Side-chain replacements in a nanobody against a bacterial HEPN domain-containing protein

The target was a bacterial HEPN domain-containing protein: MTENRKTLIEYRLTQARDSIREADVLNQSGMSRRSVMNRLYYAMFYAVLALLQEKEMGTSKHSGAIALFDREYVKTGVFSKQMSKALHRAFELRQKGDYMEEAEVTSDDVAEIRPATEQFVECAEQLLLGSN

The starting nanobody, numbered sequentially along the chain, was: EVQLVESGGGLVQAGGSLRLFCAASGFIFSFFAMSWLRQAPGKRREWVALITSEGDTAYADSVKDRFTISRDNAKNTVSLQMNSLKPEDTAIYFCARVLIDNLNGDLNLMFYWGQGTQVTVSS

A model of the two together, with the target as the first chain:
Amino acid sequence: MTENRKTLIEYRLTQARDSIREADVLNQSGMSRRSVMNRLYYAMFYAVLALLQEKEMGTSKHSGAIALFDREYVKTGVFSKQMSKALHRAFELRQKGDYMEEAEVTSDDVAEIRPATEQFVECAEQLLLGSN
Amino acid sequence: EVQLVESGGGLVQAGGSLRLFCAASGFIFSFFAMSWLRQAPGKRREWVALITSEGDTAYADSVKDRFTISRDNAKNTVSLQMNSLKPEDTAIYFCARVLIDNLNGDLNLMFYWGQGTQVTVSS
């Protein structure tokens, strides 16, 4: 059981890192900023799933997972409010890009969220894979 | 690359004051709690003070009411004002990034620290 949890956590963190690499490839290839933001959001979302897996929590909805993350990791101070704001911002921008064609993801949005995504995933990795 | 550079150390007479500074780079400074640690000759590293990303502070009992930690997120700096210095405050002082953003001064949460700055308090 503990080994299965570790395997799932490592898988989710790999998905998070893969999503960052995908975002970078999309950005370098001149693809839409909507596509880049989608990958950045998923990078943080997969990290959230890994964090919830550590506590044996889950939900079928993105908003439910983010709410559990806020309760278990942000309210407690494990993640800062500023990191949570980055996740929520990316979630909002992903929804706008998916459902509201008039809303555009700006280059400033990507420039803000990309480094925040790196820090978010790094913190999840250090918390879940151990620190020395 | 995470870099933390301490400065402001020196020699001071007992009862005096010093202000230490820490310049941070290579990470989003506003995301993290920051801490000061110290290590006296022949002793283990100990926690001194911590400031959360929101500005909440905590202090070790030995420095409470004499030391003040502060941060400037615009300049990516952490400061430690040290007043009423005693010979037992003599140590190398280190600035550290803290893994979690709360008032827990557990040394196991102190990741990435600099080379340190020497503070010597003469009697």

Every structure and outcome here was computed by structure prediction, and no binding was measured.

1. Phe27→Val + Tyr112→Phe gave a large predicted loss against the starting design. In CDR1, Phe27 had only grazed target Gln119, while Tyr112 in CDR3 had hydrogen-bonded to target Gln126. The variant could not be placed reliably on the target. Losing the tyrosine hydroxyl or the bulk at position 27 could have been responsible.

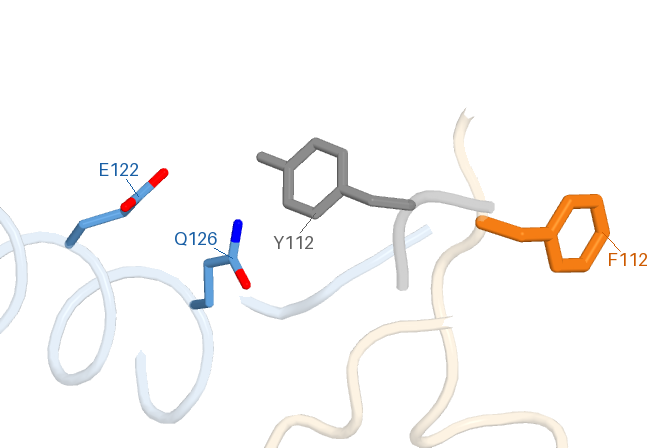
Tyr112→Phe overlaid on the incumbent's pose, with the old side chain gray, the new one orange, and target Glu122 and Gln126 blue. Only one of the repeated predictions is pictured each time, with dashes for its possible hydrogen bonds; some don't hold up in repeat predictions, and the text doesn't count them.

2. Ile28→Gln was predicted to bind far worse than the incumbent. This CDR1 isoleucine had rested against Pro115, Ala116 and Gln119 on a target helix, and no dependable complex emerged without it. A flexible, polar amide probably suited the nonpolar proline and alanine poorly.

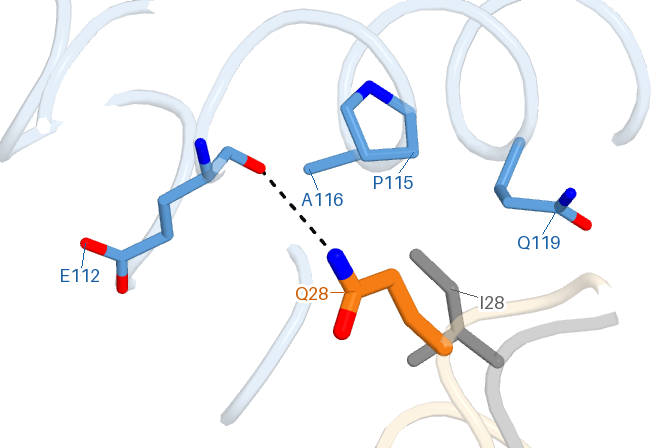
Ile28→Gln beside target Glu112, Pro115, Ala116 and Gln119.

3. Phe27→Tyr + Phe31→Val was far inferior by the score. Phe31 in CDR1 had lain against target Gln82, Met83, Ala116 and Gln119, with a backbone hydrogen bond to Ser80. The variant's docking was uncertain. Valine may have been too short to bridge these helices, although the round did not separate the replacements.

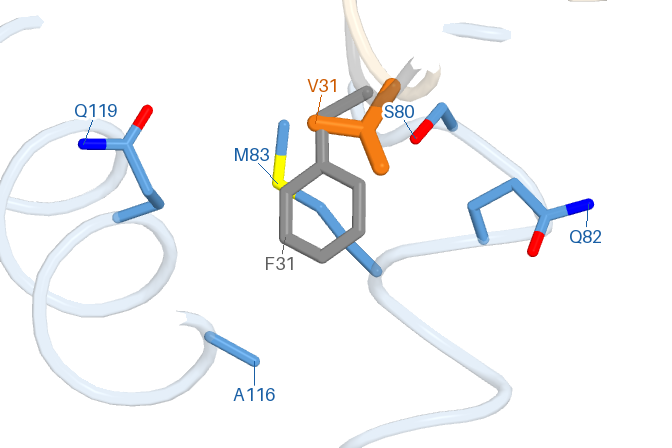
Phe31→Val overlaid on the incumbent's pose, with target Ser80, Gln82, Met83, Ala116 and Gln119.

4. Asp101→Tyr produced a large predicted loss. In CDR3, Asp101 had touched target Ser80 and shared a backbone-to-backbone hydrogen bond with target Gly77. No convincing arrangement survived. Tyrosine offers the same backbone groups, so its bulk or the missing charge was the likelier problem.

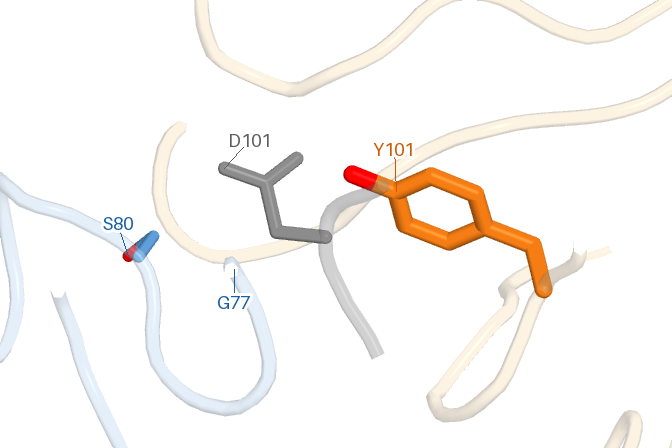
Asp101→Tyr overlaid on the incumbent's pose, near target Gly77 and Ser80.

5. With Ile100→Val + Met110→Phe, both in CDR3, the nanobody was predicted to bind much worse. Ile100 had leaned on target Val78, whereas Met110 had made no consistent contact. The variant's position was unresolved, and the old contacts did not reveal which replacement was at fault.

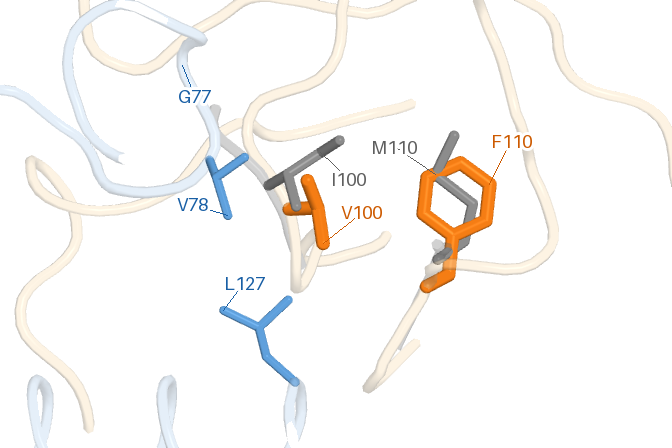
Ile100→Val + Met110→Phe overlaid on the incumbent's pose, with target Gly77, Val78 and Leu127.

6. Phe27→Ala + Phe31→Tyr was also far inferior by the score, and yielded no trustworthy complex. The added hydroxyl may have fitted badly where Phe31 had met target Met83 and Ala116. Alternatively, Phe27 may have supported the shape of CDR1 despite hardly reaching the target.

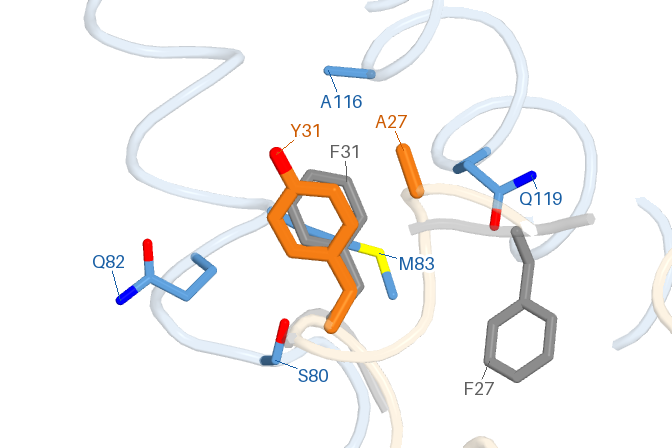
Phe27→Ala + Phe31→Tyr overlaid on the incumbent's pose, with target Gln82, Met83, Ala116 and Gln119.

7. A large predicted loss followed Ile28→Leu + Ser30→Gly. Ile28 had covered the patch around target Pro115, and Ser30 had just brushed target Gln82. The new contacts could not be established. Leucine is hydrophobic but branches differently, while glycine could have loosened CDR1.

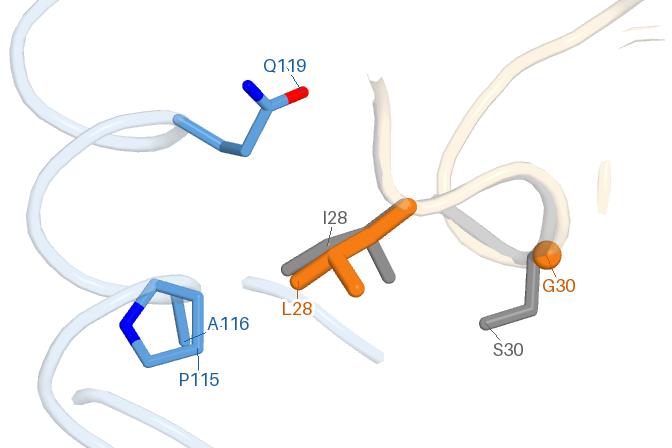
Ile28→Leu + Ser30→Gly overlaid on the incumbent's pose, with target Pro115, Ala116 and Gln119.

8. Ile28→Asn was predicted to bind far worse, leaving the starting design as the incumbent. Packing against target Pro115, Ala116 and Gln119 gave way to an uncertain placement. Together with round 2, this suggested that the patch preferred hydrocarbon to an amide of either length.

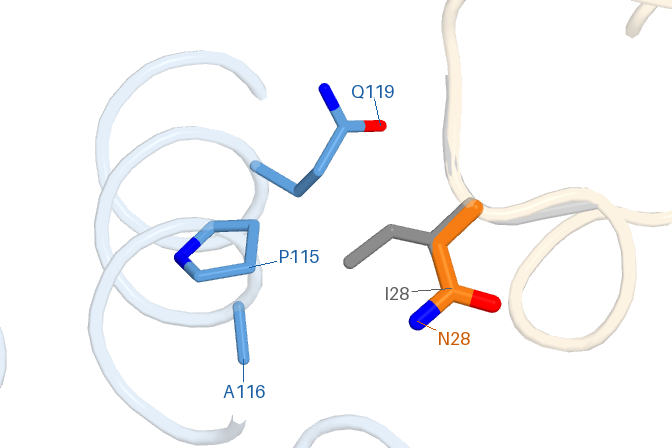
Ile28→Asn overlaid on the incumbent's pose, with target Pro115, Ala116 and Gln119.

9. Val98→Ala + Phe111→Ala brought a predicted gain, and both CDR3 replacements were carried forward. Position 98 had no persistent target contact before or after, and Ala111 gave up the phenylalanine's packing against target Gln126. The contacts did not explain the gain, though smaller side chains might have let the loop settle more easily.

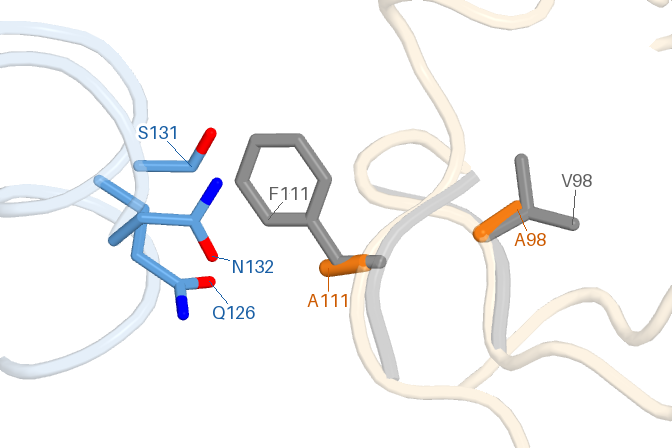
Val98→Ala + Phe111→Ala, with target Gln126, Ser131 and Asn132.

10. Ile100→Val + Ala111→Arg was superior by the score and became the incumbent. Val100 kept the contact with target Val78, and the long arginine reached target Gln126, which alanine had not. Elsewhere, binder Asn102 came to rest on target Gly77, while binder Tyr112 lost its hydrogen bond to Gln126. Neither replacement could take sole credit, but valine's acceptance here hinted that Met110→Phe or the earlier loop context had caused the loss in round 5.

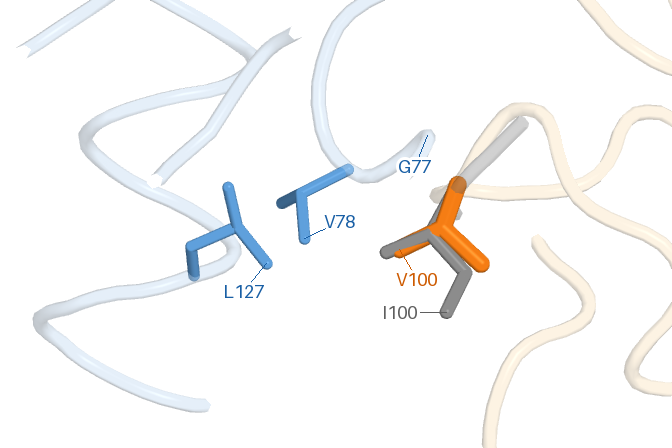
Ile100→Val, with target Gly77, Val78 and Leu127.

11. Ser30→Leu + Leu99→Tyr led to a large predicted loss. Leu99 in CDR3 had nestled against target Gln126 and Leu127, while Ser30 had scarcely met target Gln82. The variant found no reliable binding mode. Tyrosine may have crowded the helix, but the larger residue at position 30 could also have interfered.

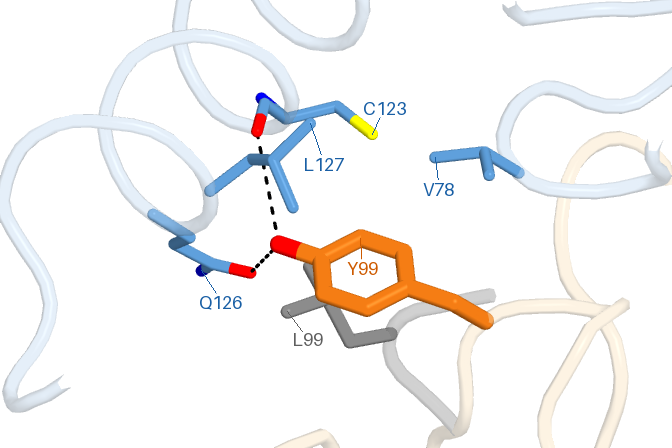
Leu99→Tyr, with target Val78, Cys123, Gln126 and Leu127.

12. Asn102→Tyr was predicted to bind better and was kept. Asparagine had simply touched target Gly77, whereas tyrosine lay against both Gly77 and Val78 and added a backbone-to-backbone hydrogen bond with Gly77. Binder Tyr112 also regained its bond to target Gln126. The broad ring plausibly covered more of the target loop and helped align the backbones.

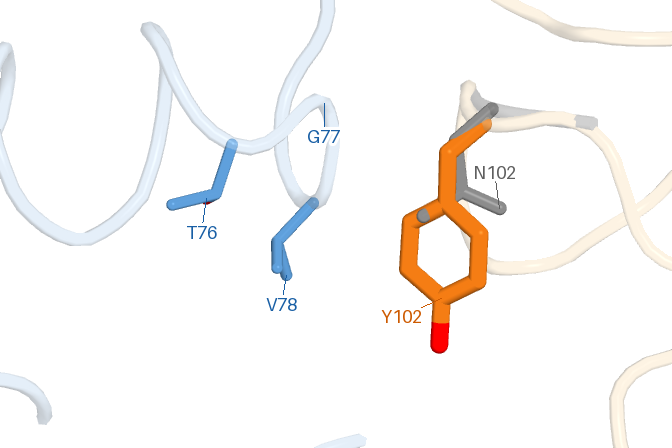
Asn102→Tyr, with target Thr76, Gly77 and Val78.

13. Phe31→Ser was far inferior to the new incumbent by the score. Phe31 had contacted target Gln82, Met83 and Ala116, and the variant could not be docked with confidence. Serine could in principle have kept the backbone hydrogen bond to target Ser80, so this lone replacement pointed to the ring's importance.

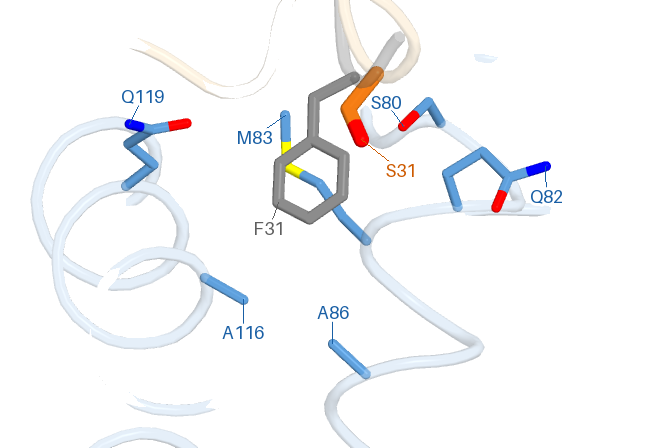
Phe31→Ser overlaid on the incumbent's pose, with target Ser80, Gln82, Met83 and Ala116.

14. Ile28→Trp + Phe31→Leu caused a large predicted loss. In the incumbent, Ile28 had a backbone hydrogen bond to target Gln119 as well as its packing, and shared target Ala116 with Phe31. No credible complex remained. Both new residues were hydrophobic, suggesting that size and shape mattered too.

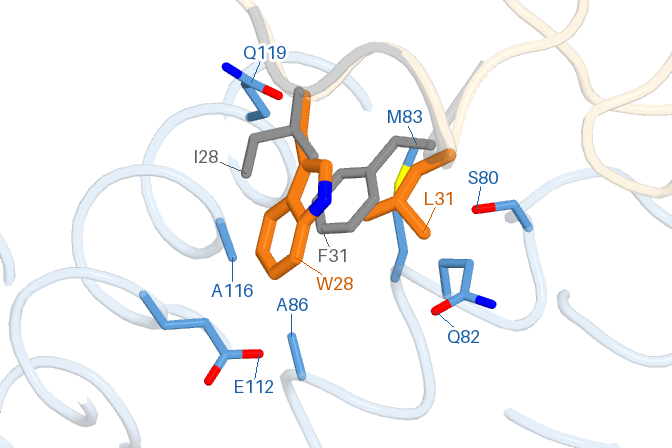
Ile28→Trp + Phe31→Leu overlaid on the incumbent's pose, with target Gln82, Met83, Glu112, Ala116 and Gln119.

15. The Ile28→Ala + Val100→Leu variant was predicted to bind much worse, and its orientation was unclear. Alanine probably covered too little of target Pro115 and Ala116. Leucine may also have fitted target Val78 less well than the beta-branched valine had.

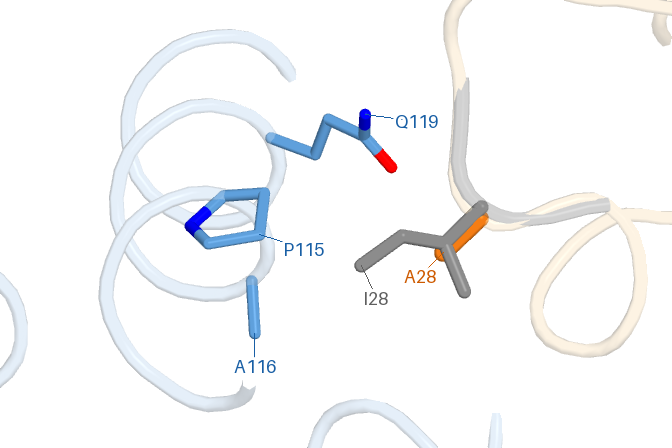
Ile28→Ala overlaid on the incumbent's pose, with target Pro115, Ala116 and Gln119.

16. Ile28→Asn + Tyr102→Asp was far inferior by the score, with no well-defined complex. Asparagine facing the target's Pro115 patch had already been enough for a large loss in round 8. Aspartate removed the ring that had covered target Gly77 and Val78, but its own cost could not be judged.

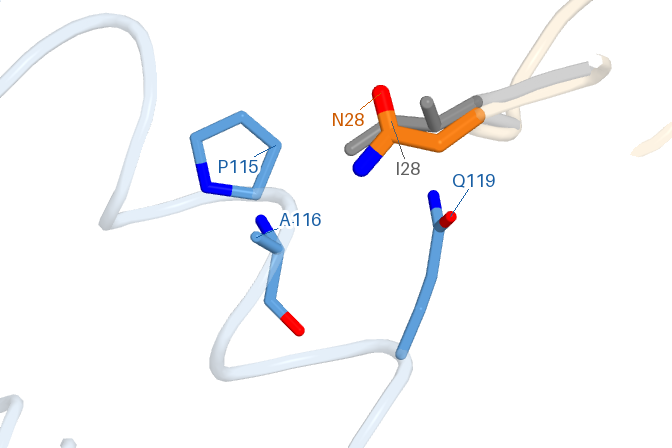
Ile28→Asn overlaid on the incumbent's pose, beside target Pro115, Ala116 and Gln119.

17. Asp101→Asn + Arg111→Ala gave a predicted loss, milder than the earlier ones, and the incumbent stayed. Asn101 preserved the backbone bond with target Gly77 and the contact with Ser80, but Ala111 lost arginine's packing against target Gln126 and Ser131. A new hydrogen bond from binder Glu54 to the backbone of target Lys81 did not compensate. The contacts pointed toward position 111, although the charge removed at 101 may have contributed.

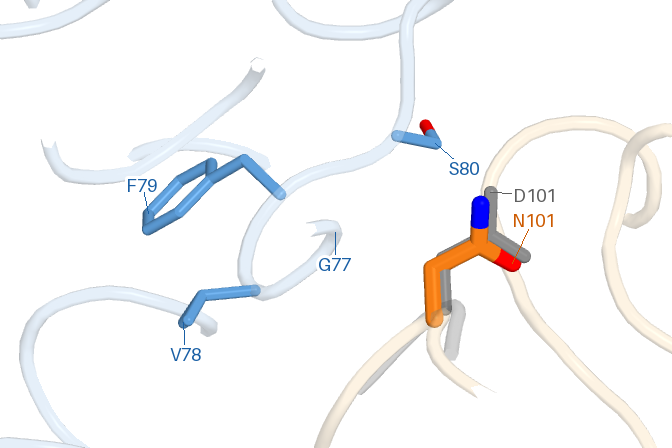
Asp101→Asn, with target Gly77, Val78, Phe79 and Ser80.

The best design came from round 12 and was far superior to the start by the score, with a confidently predicted interface. Relative to the start, it carried Val98→Ala + Ile100→Val + Asn102→Tyr + Phe111→Arg: EVQLVESGGGLVQAGGSLRLFCAASGFIFSFFAMSWLRQAPGKRREWVALITSEGDTAYADSVKDRFTISRDNAKNTVSLQMNSLKPEDTAIYFCARALVDYLNGDLNLMRYWGQGTQVTVSS

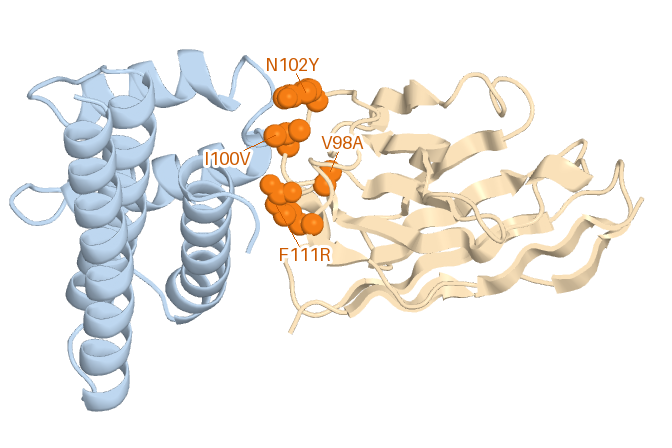
The whole final complex, with the target pale blue, the binder pale orange and side chains that differ from the start as orange spheres.

Against this target, the predictions favored a closely fitted hydrophobic CDR1: Ile28 against target Pro115, Ala116 and Gln119, and the Phe31 ring against target Gln82, Met83 and Ala116. Binder Phe32 contacted target Met83, Gln119 and Cys123, and binder Arg97 formed a salt bridge with target Glu122, though neither was varied.

In CDR3, they favored aliphatic side chains at 99 and 100, with leucine on target Gln126 and Leu127 and valine on target Val78. Binder Asp101 and Tyr102 paired their backbones with target Gly77, and the aromatic ring at 102 was the only replacement to give a predicted gain on its own. Binder Arg111 supplied the length to reach target Gln126 and Ser131, while binder Tyr112 hydrogen-bonded to target Glu122 and Gln126.

The predictions argued most directly against polar amides at binder position 28, serine at 31 and tyrosine at 101. Every variant that altered CDR1 suffered a large predicted loss, although many carried a second replacement, and all the predicted gains came from CDR3.